Scientist: The target is a polymerase nucleotidyl transferase domain-containing protein from Eubacteriales.

Target sequence: MIKEIKKDVSYKLEDEVKSEITKVKNTILDDFNDAYIYIFGSIAKGCYSKVSDIDILVLISIDKSVKEIRQIRHTLEDKIEKLILDREVDLKIYDKDRFYQLSTKPSFESEILDDLIDIRMW

Starting minibinder: NELTEDEKIDKAFEKASEKLSPYLKTEDEKSLAQDYFLYAYDNYEKKGLSFSESLEKALKDLEKFVLYIAASQ

Backbone model:
Amino acid sequence: MIKEIKKDVSYKLEDEVKSEITKVKNTILDDFNDAYIYIFGSIAKGCYSKVSDIDILVLISIDKSVKEIRQIRHTLEDKIEKLILDREVDLKIYDKDRFYQLSTKPSFESEILDDLIDIRMW
Amino acid sequence: NELTEDEKIDKAFEKASEKLSPYLKTEDEKSLAQDYFLYAYDNYEKKGLSFSESLEKALKDLEKFVLYIAASQ
């Protein structure tokens, strides 16, 4: 196992996996063009399997409540479902400033912070 | 009057925050704890847990979060 490449943004993904991630990214950015969008989890760490979820983090810079963000997530999940992907998509959406506040404490948000790979340009 | 799931979630937070009030001294601290709880609930729901399971786990996470913050200061 090559330890020094685990956080490398140039990590190679299978073409089909990258294609599905790109479809999800485009679907989300069509609605939220200015959003920050990343992958995390096993795919981002390079230790994924055929059953691994596509873990997506979206940070929105538009001061919305958690409840408003949850409604946005449900709407985007419906659109992503229509893509009929092979992999399940685990979509996390946060207000950007709040995500970073939470990440300064021991939390889920702090755990994934170092694993994030920016996929906006994919 | 029957409560929606969102209203039940809000009431659960308010009940927990009363119990944790010695550790939530400012409105900013309470607001951060509330958002932590709501995001935790949402994350469990996304994993497919039931409403009750998601709520129970998010409340446990909230308590740990608040007590950890208090111990750090």

All structures and outcomes here are computed predictions, not laboratory measurements.

What does the binder substitution p.Lys46Gln do?

Colleague: The predicted effect is positive and large. Lys46, on the binder's second helix, holds a positive charge near the target's Arg73. Neutral glutamine rests against target Arg73 and Lys92 and hydrogen-bonds to Lys92 and the Leu91 backbone. Binder Tyr39 also gains a hydrogen bond to the target's Ile93 backbone, though binder Asp42 loses its salt bridge to Arg73. Trading repulsion for hydrogen bonds probably explains the gain. This design becomes the reference.

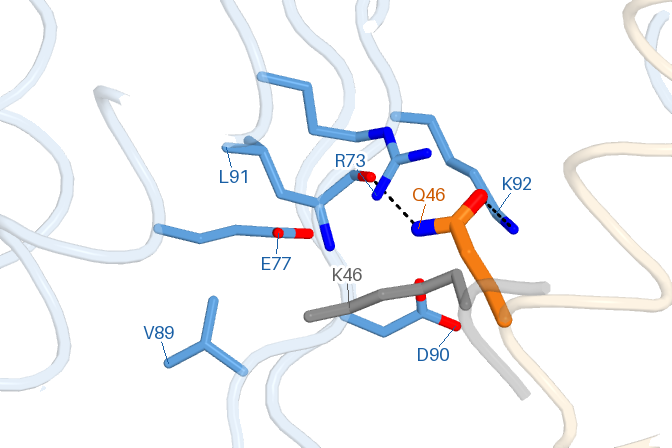
The p.Lys46Gln site with target Arg73, Leu91 and Lys92, showing the old side chain in gray, the new in orange and target residues in blue. Only one of the repeated predictions is pictured each time, with dashes for its possible hydrogen bonds; the text goes by what most predictions agree on, which may be fewer bonds.

Scientist: What about p.Ile9Leu + p.Pro22Lys + p.Tyr39Ile on that reference?

Colleague: That is a much poorer predicted binder. On the second helix, Ile39 keeps tyrosine's contacts with target Val66 and Tyr94 but loses Leu102 and the Ile93 backbone bond. On the first helix, Leu9 only grazes target Arg70, and position 22 has no lasting contact either way. Position 39 is a plausible cause, but this step doesn't isolate it.

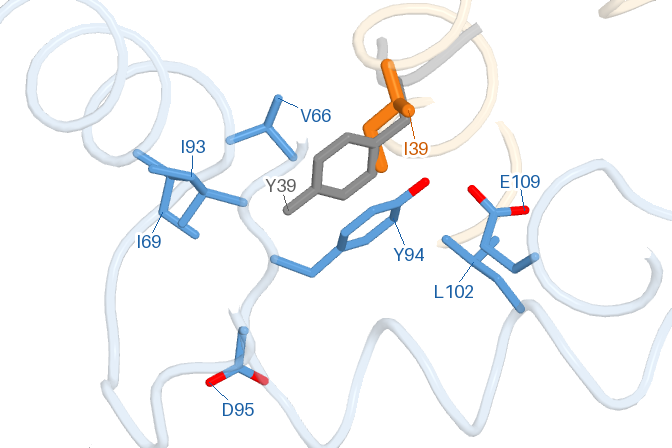
The p.Tyr39Ile site with target Val66, Ile93, Tyr94 and Leu102.

Scientist: And p.Tyr39Ile + p.Lys47Asp + p.Ser52Glu?

Colleague: The predicted effect is negative. Ile39 gives up the same contacts, and binder position 47, previously uninvolved, now puts a negative charge near target Asp90, which may add repulsion. Position 52, on the binder's third helix, stays out of the interface.

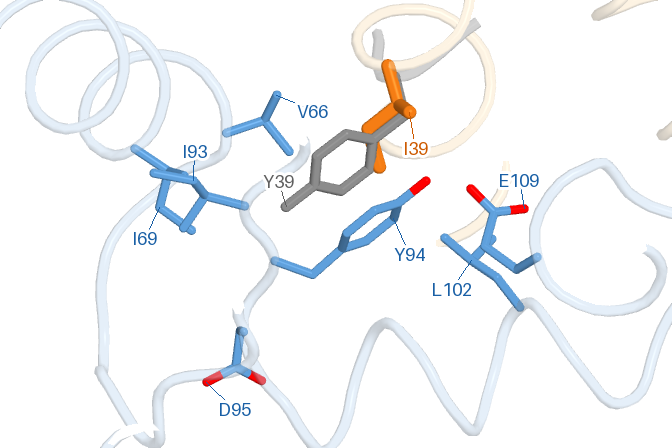
The p.Tyr39Ile substitution among target Val66, Tyr94 and Leu102.

Scientist: How does p.Gln46Arg fare?

Colleague: It gives a far poorer predicted binder. Arginine forms salt bridges with target Glu77 and Asp90 and bonds to the Val89 backbone, but it returns positive charge beside Arg73. Glutamine's bonds to target Leu91 and Lys92 disappear, as do those from binder Tyr39 to Ile93 and binder Asn43 to Lys92. The new salt bridges apparently cannot make up for this.

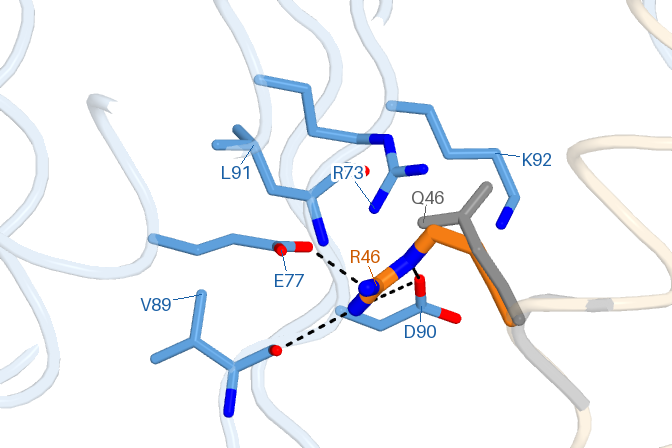
The p.Gln46Arg site with target Arg73, Glu77, Val89 and Asp90.

Scientist: What happens with p.Tyr68Ile?

Colleague: Predicted binding is about the same. Tyr68, on the binder's third helix, lies against Lys105 and Pro106 in a target loop. Isoleucine keeps only Pro106, and binder Ile69 also lets go of Lys105, so these contacts seem to matter little. The reference keeps tyrosine.

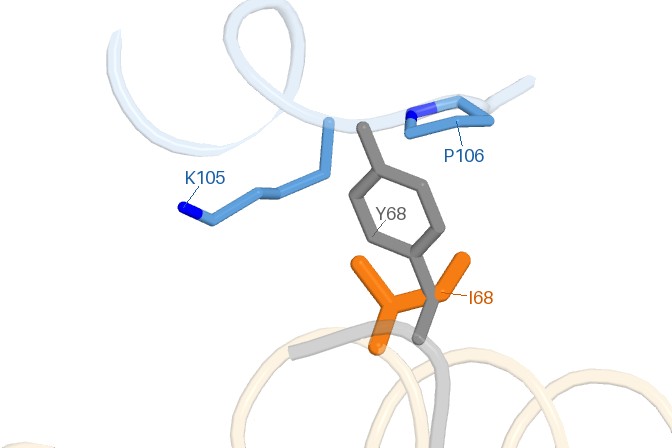
The p.Tyr68Ile site with target Lys105 and Pro106.

Scientist: And p.Asp42Thr?

Colleague: The predicted effect is negative. In the reference, Asp42 on the second helix forms a salt bridge with target Arg70. Uncharged threonine merely brushes Arg70 and Arg73, and binder Tyr39 loses its Ile93 bond. An acid probably suits this arginine-rich stretch of target helix.

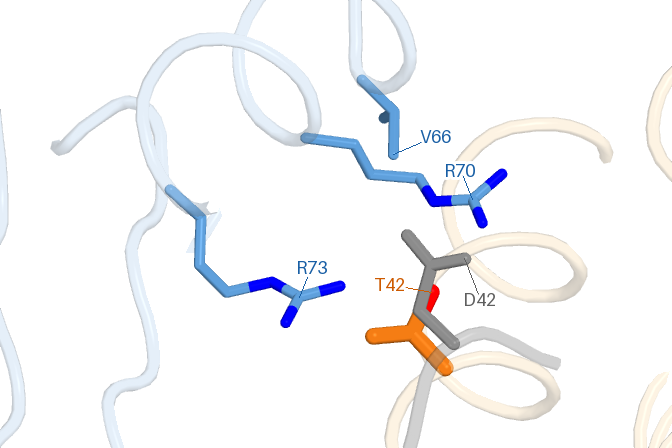
The p.Asp42Thr site with target Val66, Arg70 and Arg73.

Scientist: What does p.Tyr39Asn do?

Colleague: It has a large negative predicted effect. Asparagine still meets target Tyr94 but loses Val66, Leu102 and the Ile93 backbone bond. A short polar side chain seems unable to span the hydrophobic patch that tyrosine covers.

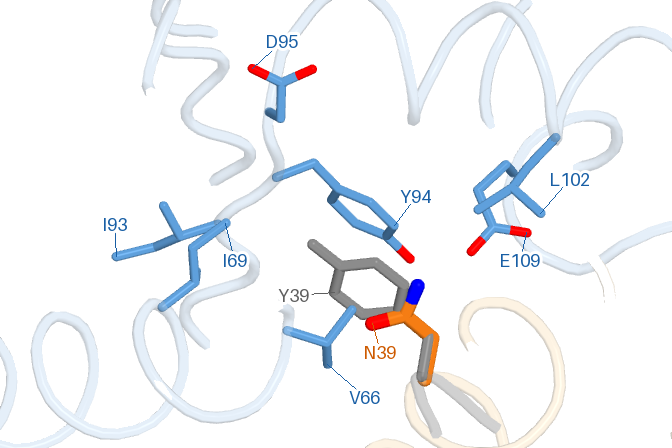
The p.Tyr39Asn site with target Val66, Ile93, Tyr94 and Leu102.

Scientist: How about p.Leu32Met?

Colleague: The predicted effect is neutral. Leu32, on the binder's second helix, touches target Arg98 and Leu102, while methionine touches only Arg98. Binder Tyr39 also loses its Ile93 bond, which suggests that this bond alone is not decisive. The reference stays as it is.

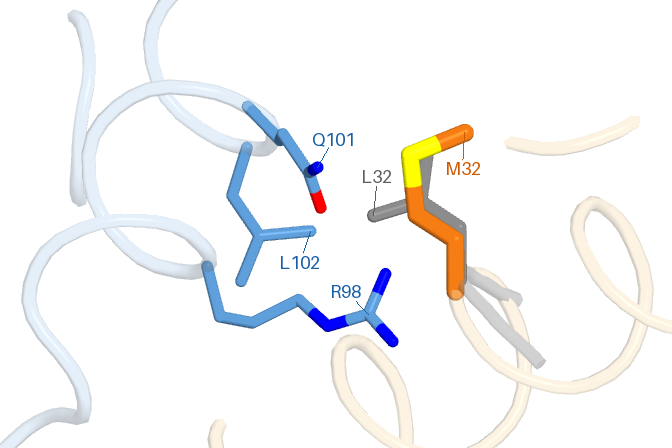
The p.Leu32Met site with target Arg98, Gln101 and Leu102.

Scientist: What comes of p.Lys25Ser + p.Tyr36His + p.Leu67Tyr?

Colleague: A much better predicted binder, and the new reference, with all three substitutions carried forward. The contacts don't explain the gain. On the second helix, Tyr36 sits against target Leu102 and Ser107, whereas histidine only skims those residues and Glu109. Binder positions 25, in a loop, and 67, on the third helix, make no stable target contact before or after. Binder Asp35 and Ile69 even lose packing against target Arg98 and Lys105, respectively. An effect on the binder's own fold is possible, but no single substitution can take the credit.

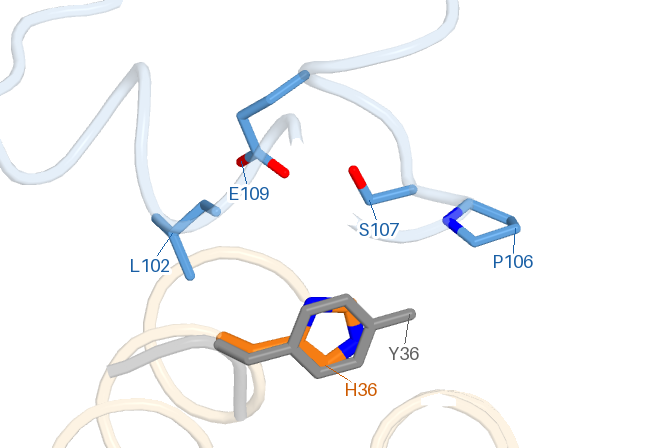
The p.Tyr36His site with target Leu102, Ser107 and Glu109.

Scientist: From there, what about p.Asp6Met + p.Gln46Arg + p.Phe65Tyr?

Colleague: The predicted effect is strongly negative. In the reference, binder Asp6 pairs with target Arg70, binder Gln46 hydrogen-bonds to target Asp90, Leu91 and Lys92, and binder Phe65 leans on target Lys105. The variant cannot be placed reliably on the target, so its contacts are unknown. Arginine at 46 is unfavorable alone in an earlier step and may contribute here.

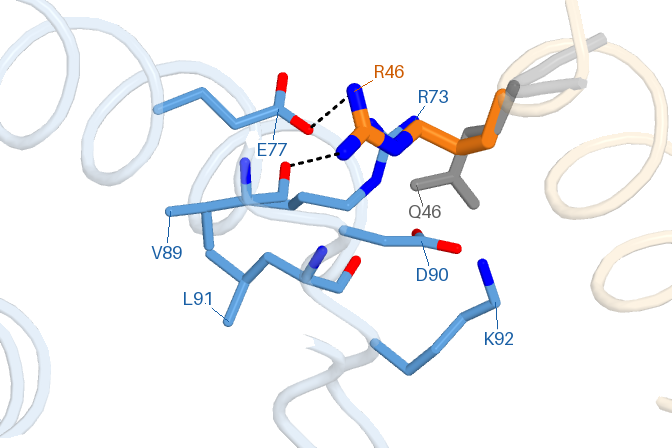
The p.Gln46Arg substitution beside target Arg73, Asp90, Leu91 and Lys92.

Scientist: And p.Tyr39Phe + p.Gln46Trp + p.Tyr68Leu?

Colleague: This is a far poorer predicted binder. Phenylalanine preserves the packing with target Val66, Tyr94 and Leu102 but has no hydroxyl for the Ile93 bond. Tryptophan lies against target Asp90 with none of glutamine's hydrogen bonds. Leucine keeps target Pro106 and drops Lys105, which gains a bond from binder Ser72. I suspect position 46 most, though the effects aren't separated.

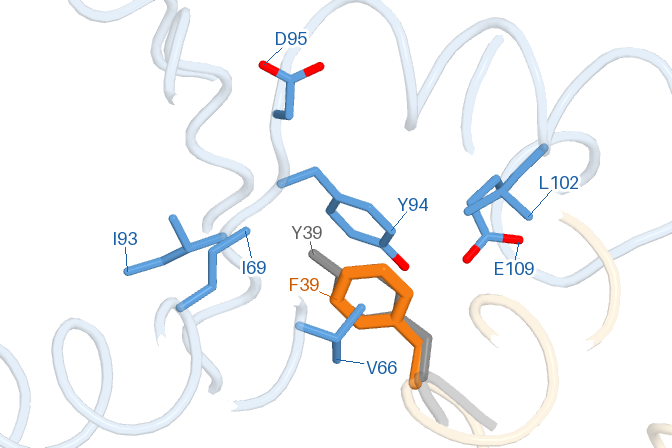
The p.Tyr39Phe site with target Val66, Ile93, Tyr94 and Leu102.

Scientist: What does p.Tyr39Ile do by itself?

Colleague: Its predicted effect is negative. Target Val66 and Tyr94 remain in contact, while Leu102 and the Ile93 bond are lost. With the substitution isolated, it appears that being hydrophobic is not enough here, and that tyrosine's reach matters too.

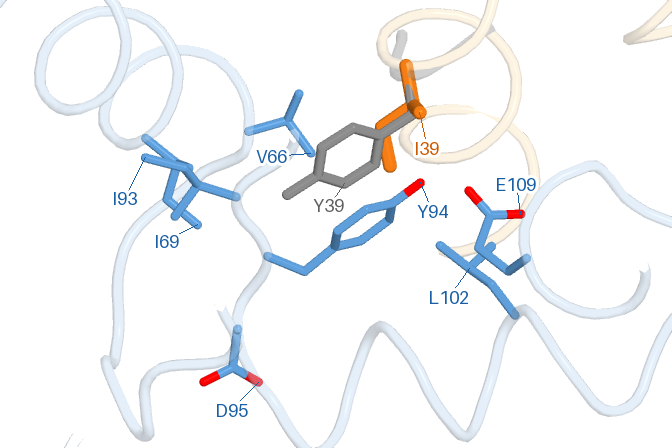
The p.Tyr39Ile substitution beside target Val66, Ile93, Tyr94 and Leu102.

Scientist: How does p.His36Arg + p.Gln46Ile + p.Tyr68Gln compare?

Colleague: It is a poorer predicted binder. Arginine meets target Leu102 and forms a salt bridge with Glu109. Isoleucine stays against target Arg73 but cannot make glutamine's hydrogen bonds, and the new Gln68 has only faint contact with target Lys105 and Pro106. Other contacts rearrange: binder Tyr39 switches its backbone partner from Ile93 to Asp95, for example, and binder Leu32 leaves Leu102. The losses at 46 may outweigh the added salt bridge.

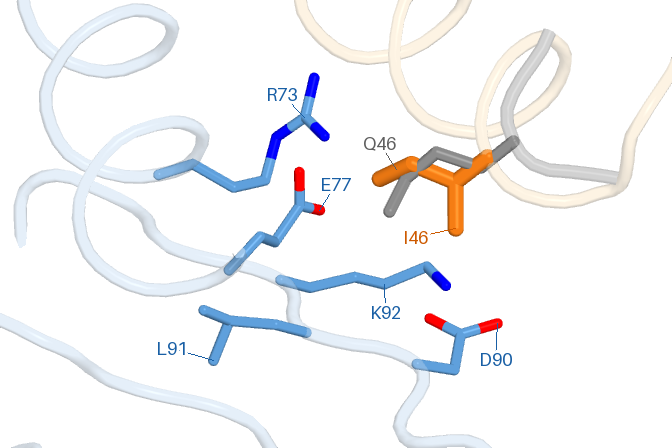
The p.Gln46Ile site with target Arg73, Asp90, Leu91 and Lys92.

Scientist: What about p.Tyr68Ala?

Colleague: Predicted binding is essentially unchanged, and the reference stands. Alanine retains contact with target Lys105 and loses Pro106. Taken with the isoleucine result, this suggests that binder position 68 doesn't need an aromatic ring.

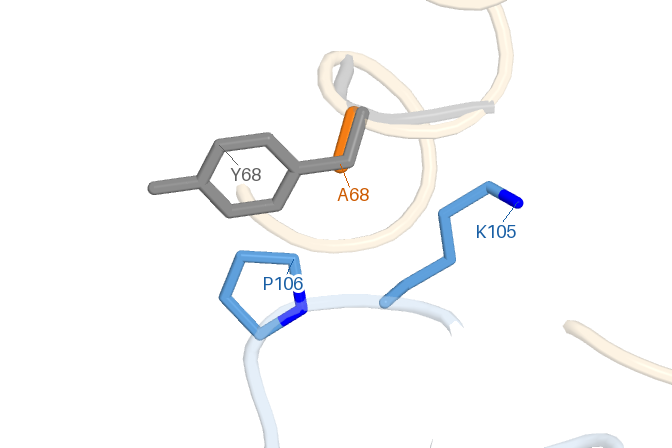
The p.Tyr68Ala site with target Lys105 and Pro106.

Scientist: And p.Asp35Met + p.Gln46Tyr + p.Phe65Tyr?

Colleague: The predicted effect is negative and large. The binder shifts on the target. Met35 touches target Val66 and Tyr94 but lacks aspartate's salt bridge to Arg98, which also loses its contacts with binder Ser31 and Leu32. Binder Tyr46 bonds to target Glu88 in place of glutamine's partners, and position 65 parts from target Lys105. With so much moving, the cost cannot be assigned to one substitution.

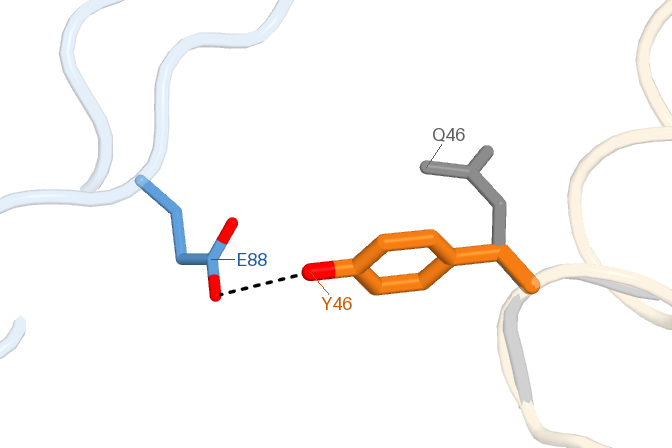
The p.Gln46Tyr site with target Glu88, the old binder overlaid on the new pose.

Scientist: What follows from p.His36Tyr + p.Asp42Leu + p.Tyr68Val?

Colleague: A much poorer predicted binder. Tyr36 regains its packing with target Leu102 and Ser107, and Val68 touches only target Pro106. Leu42 contacts target Val66 and Arg70 and bonds through its backbone to Arg73, but forfeits the Arg70 salt bridge. Although binder Glu5 now pairs with Arg70, binder Tyr39, Asn43 and Gln46 lose their bonds to target Ile93, Lys92 and Leu91, respectively. The added packing may come at the expense of the polar fit along that strand.

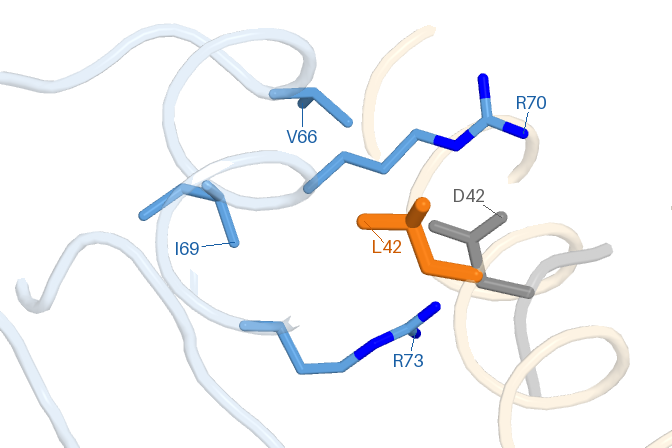
The p.Asp42Leu site with target Val66, Arg70 and Arg73.

Scientist: How about p.Asp10His + p.Tyr39Thr + p.Phe65Tyr?

Colleague: The predicted effect is sharply negative. No trustworthy arrangement of the complex emerges, so I can only say what is replaced: binder Asp10, which pairs with target Lys67, Tyr39 on the hydrophobic patch, and Phe65 against target Lys105. A cost from small threonine would fit the other results at 39, but that is an inference.

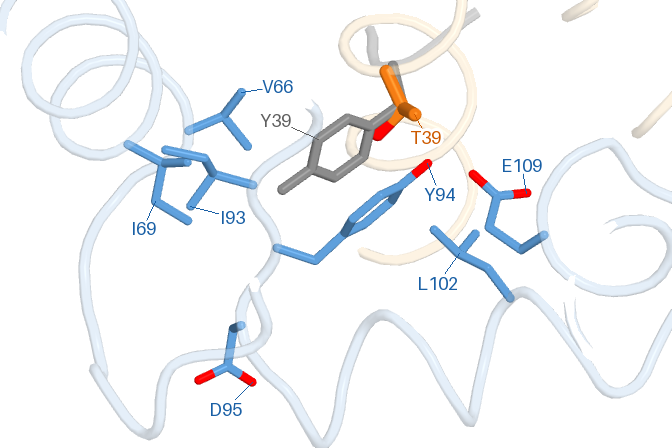
The p.Tyr39Thr site with target Val66, Ile93, Tyr94 and Leu102.

Scientist: And p.His36Tyr + p.Gln46Lys + p.Tyr67Leu?

Colleague: That makes a far poorer predicted binder. All three positions return to their starting residues. Lys46 has only glancing contact with target Glu77, Asp90, Leu91 and Lys92, without glutamine's hydrogen bonds. Tyr36 rests on target Leu102, position 67 remains outside the interface, and the backbone of binder Ser31 loses its bond to target Arg98. Ser25, the only substitution left in this variant, apparently cannot sustain the gains alone.

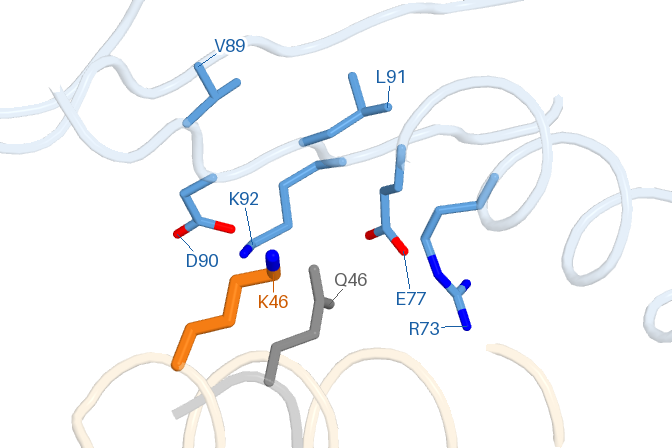
The p.Gln46Lys site with target Glu77, Asp90, Leu91 and Lys92.

Scientist: Which design is best overall?

Colleague: The reference carrying p.Lys25Ser + p.Tyr36His + p.Lys46Gln + p.Leu67Tyr. It is a far better predicted binder than the start, and its interface is modelled with confidence.

Final sequence: NELTEDEKIDKAFEKASEKLSPYLSTEDEKSLAQDHFLYAYDNYEQKGLSFSESLEKALKDLEKFVYYIAASQ

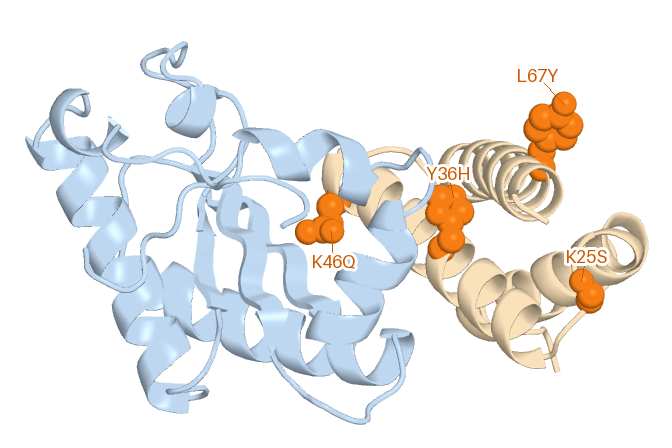
The whole final complex, with the target in pale blue, the binder in pale orange and side chains that differ from the start as orange spheres.

Scientist: So what does this target want from a binder?

Colleague: The predictions favor an interface carried by the binder's second helix. At 46 they favor neutral glutamine, which can sit beside target Arg73 while hydrogen-bonding to the strand from Asp90 to Lys92. At 39 they favor tyrosine, spanning target Val66, Tyr94 and Leu102, and at 42 aspartate, facing target Arg70. Binder Asp6, Asp10 and Asp35 pair with target Arg70, Lys67 and Arg98, respectively, and binder Phe65 meets target Lys105, though none of these is varied alone. The binder's Ser25, His36 and Tyr67 are favored as a group, for unclear reasons, while position 68 tolerates isoleucine or alanine and position 32 tolerates methionine.

The predictions disfavor positive charge at 46, even when it brings new salt bridges, as well as smaller side chains at 39 and loss of the acid at 42. Aromatic or hydrophobic residues at 46 also look best avoided, although that evidence comes only from combined substitutions.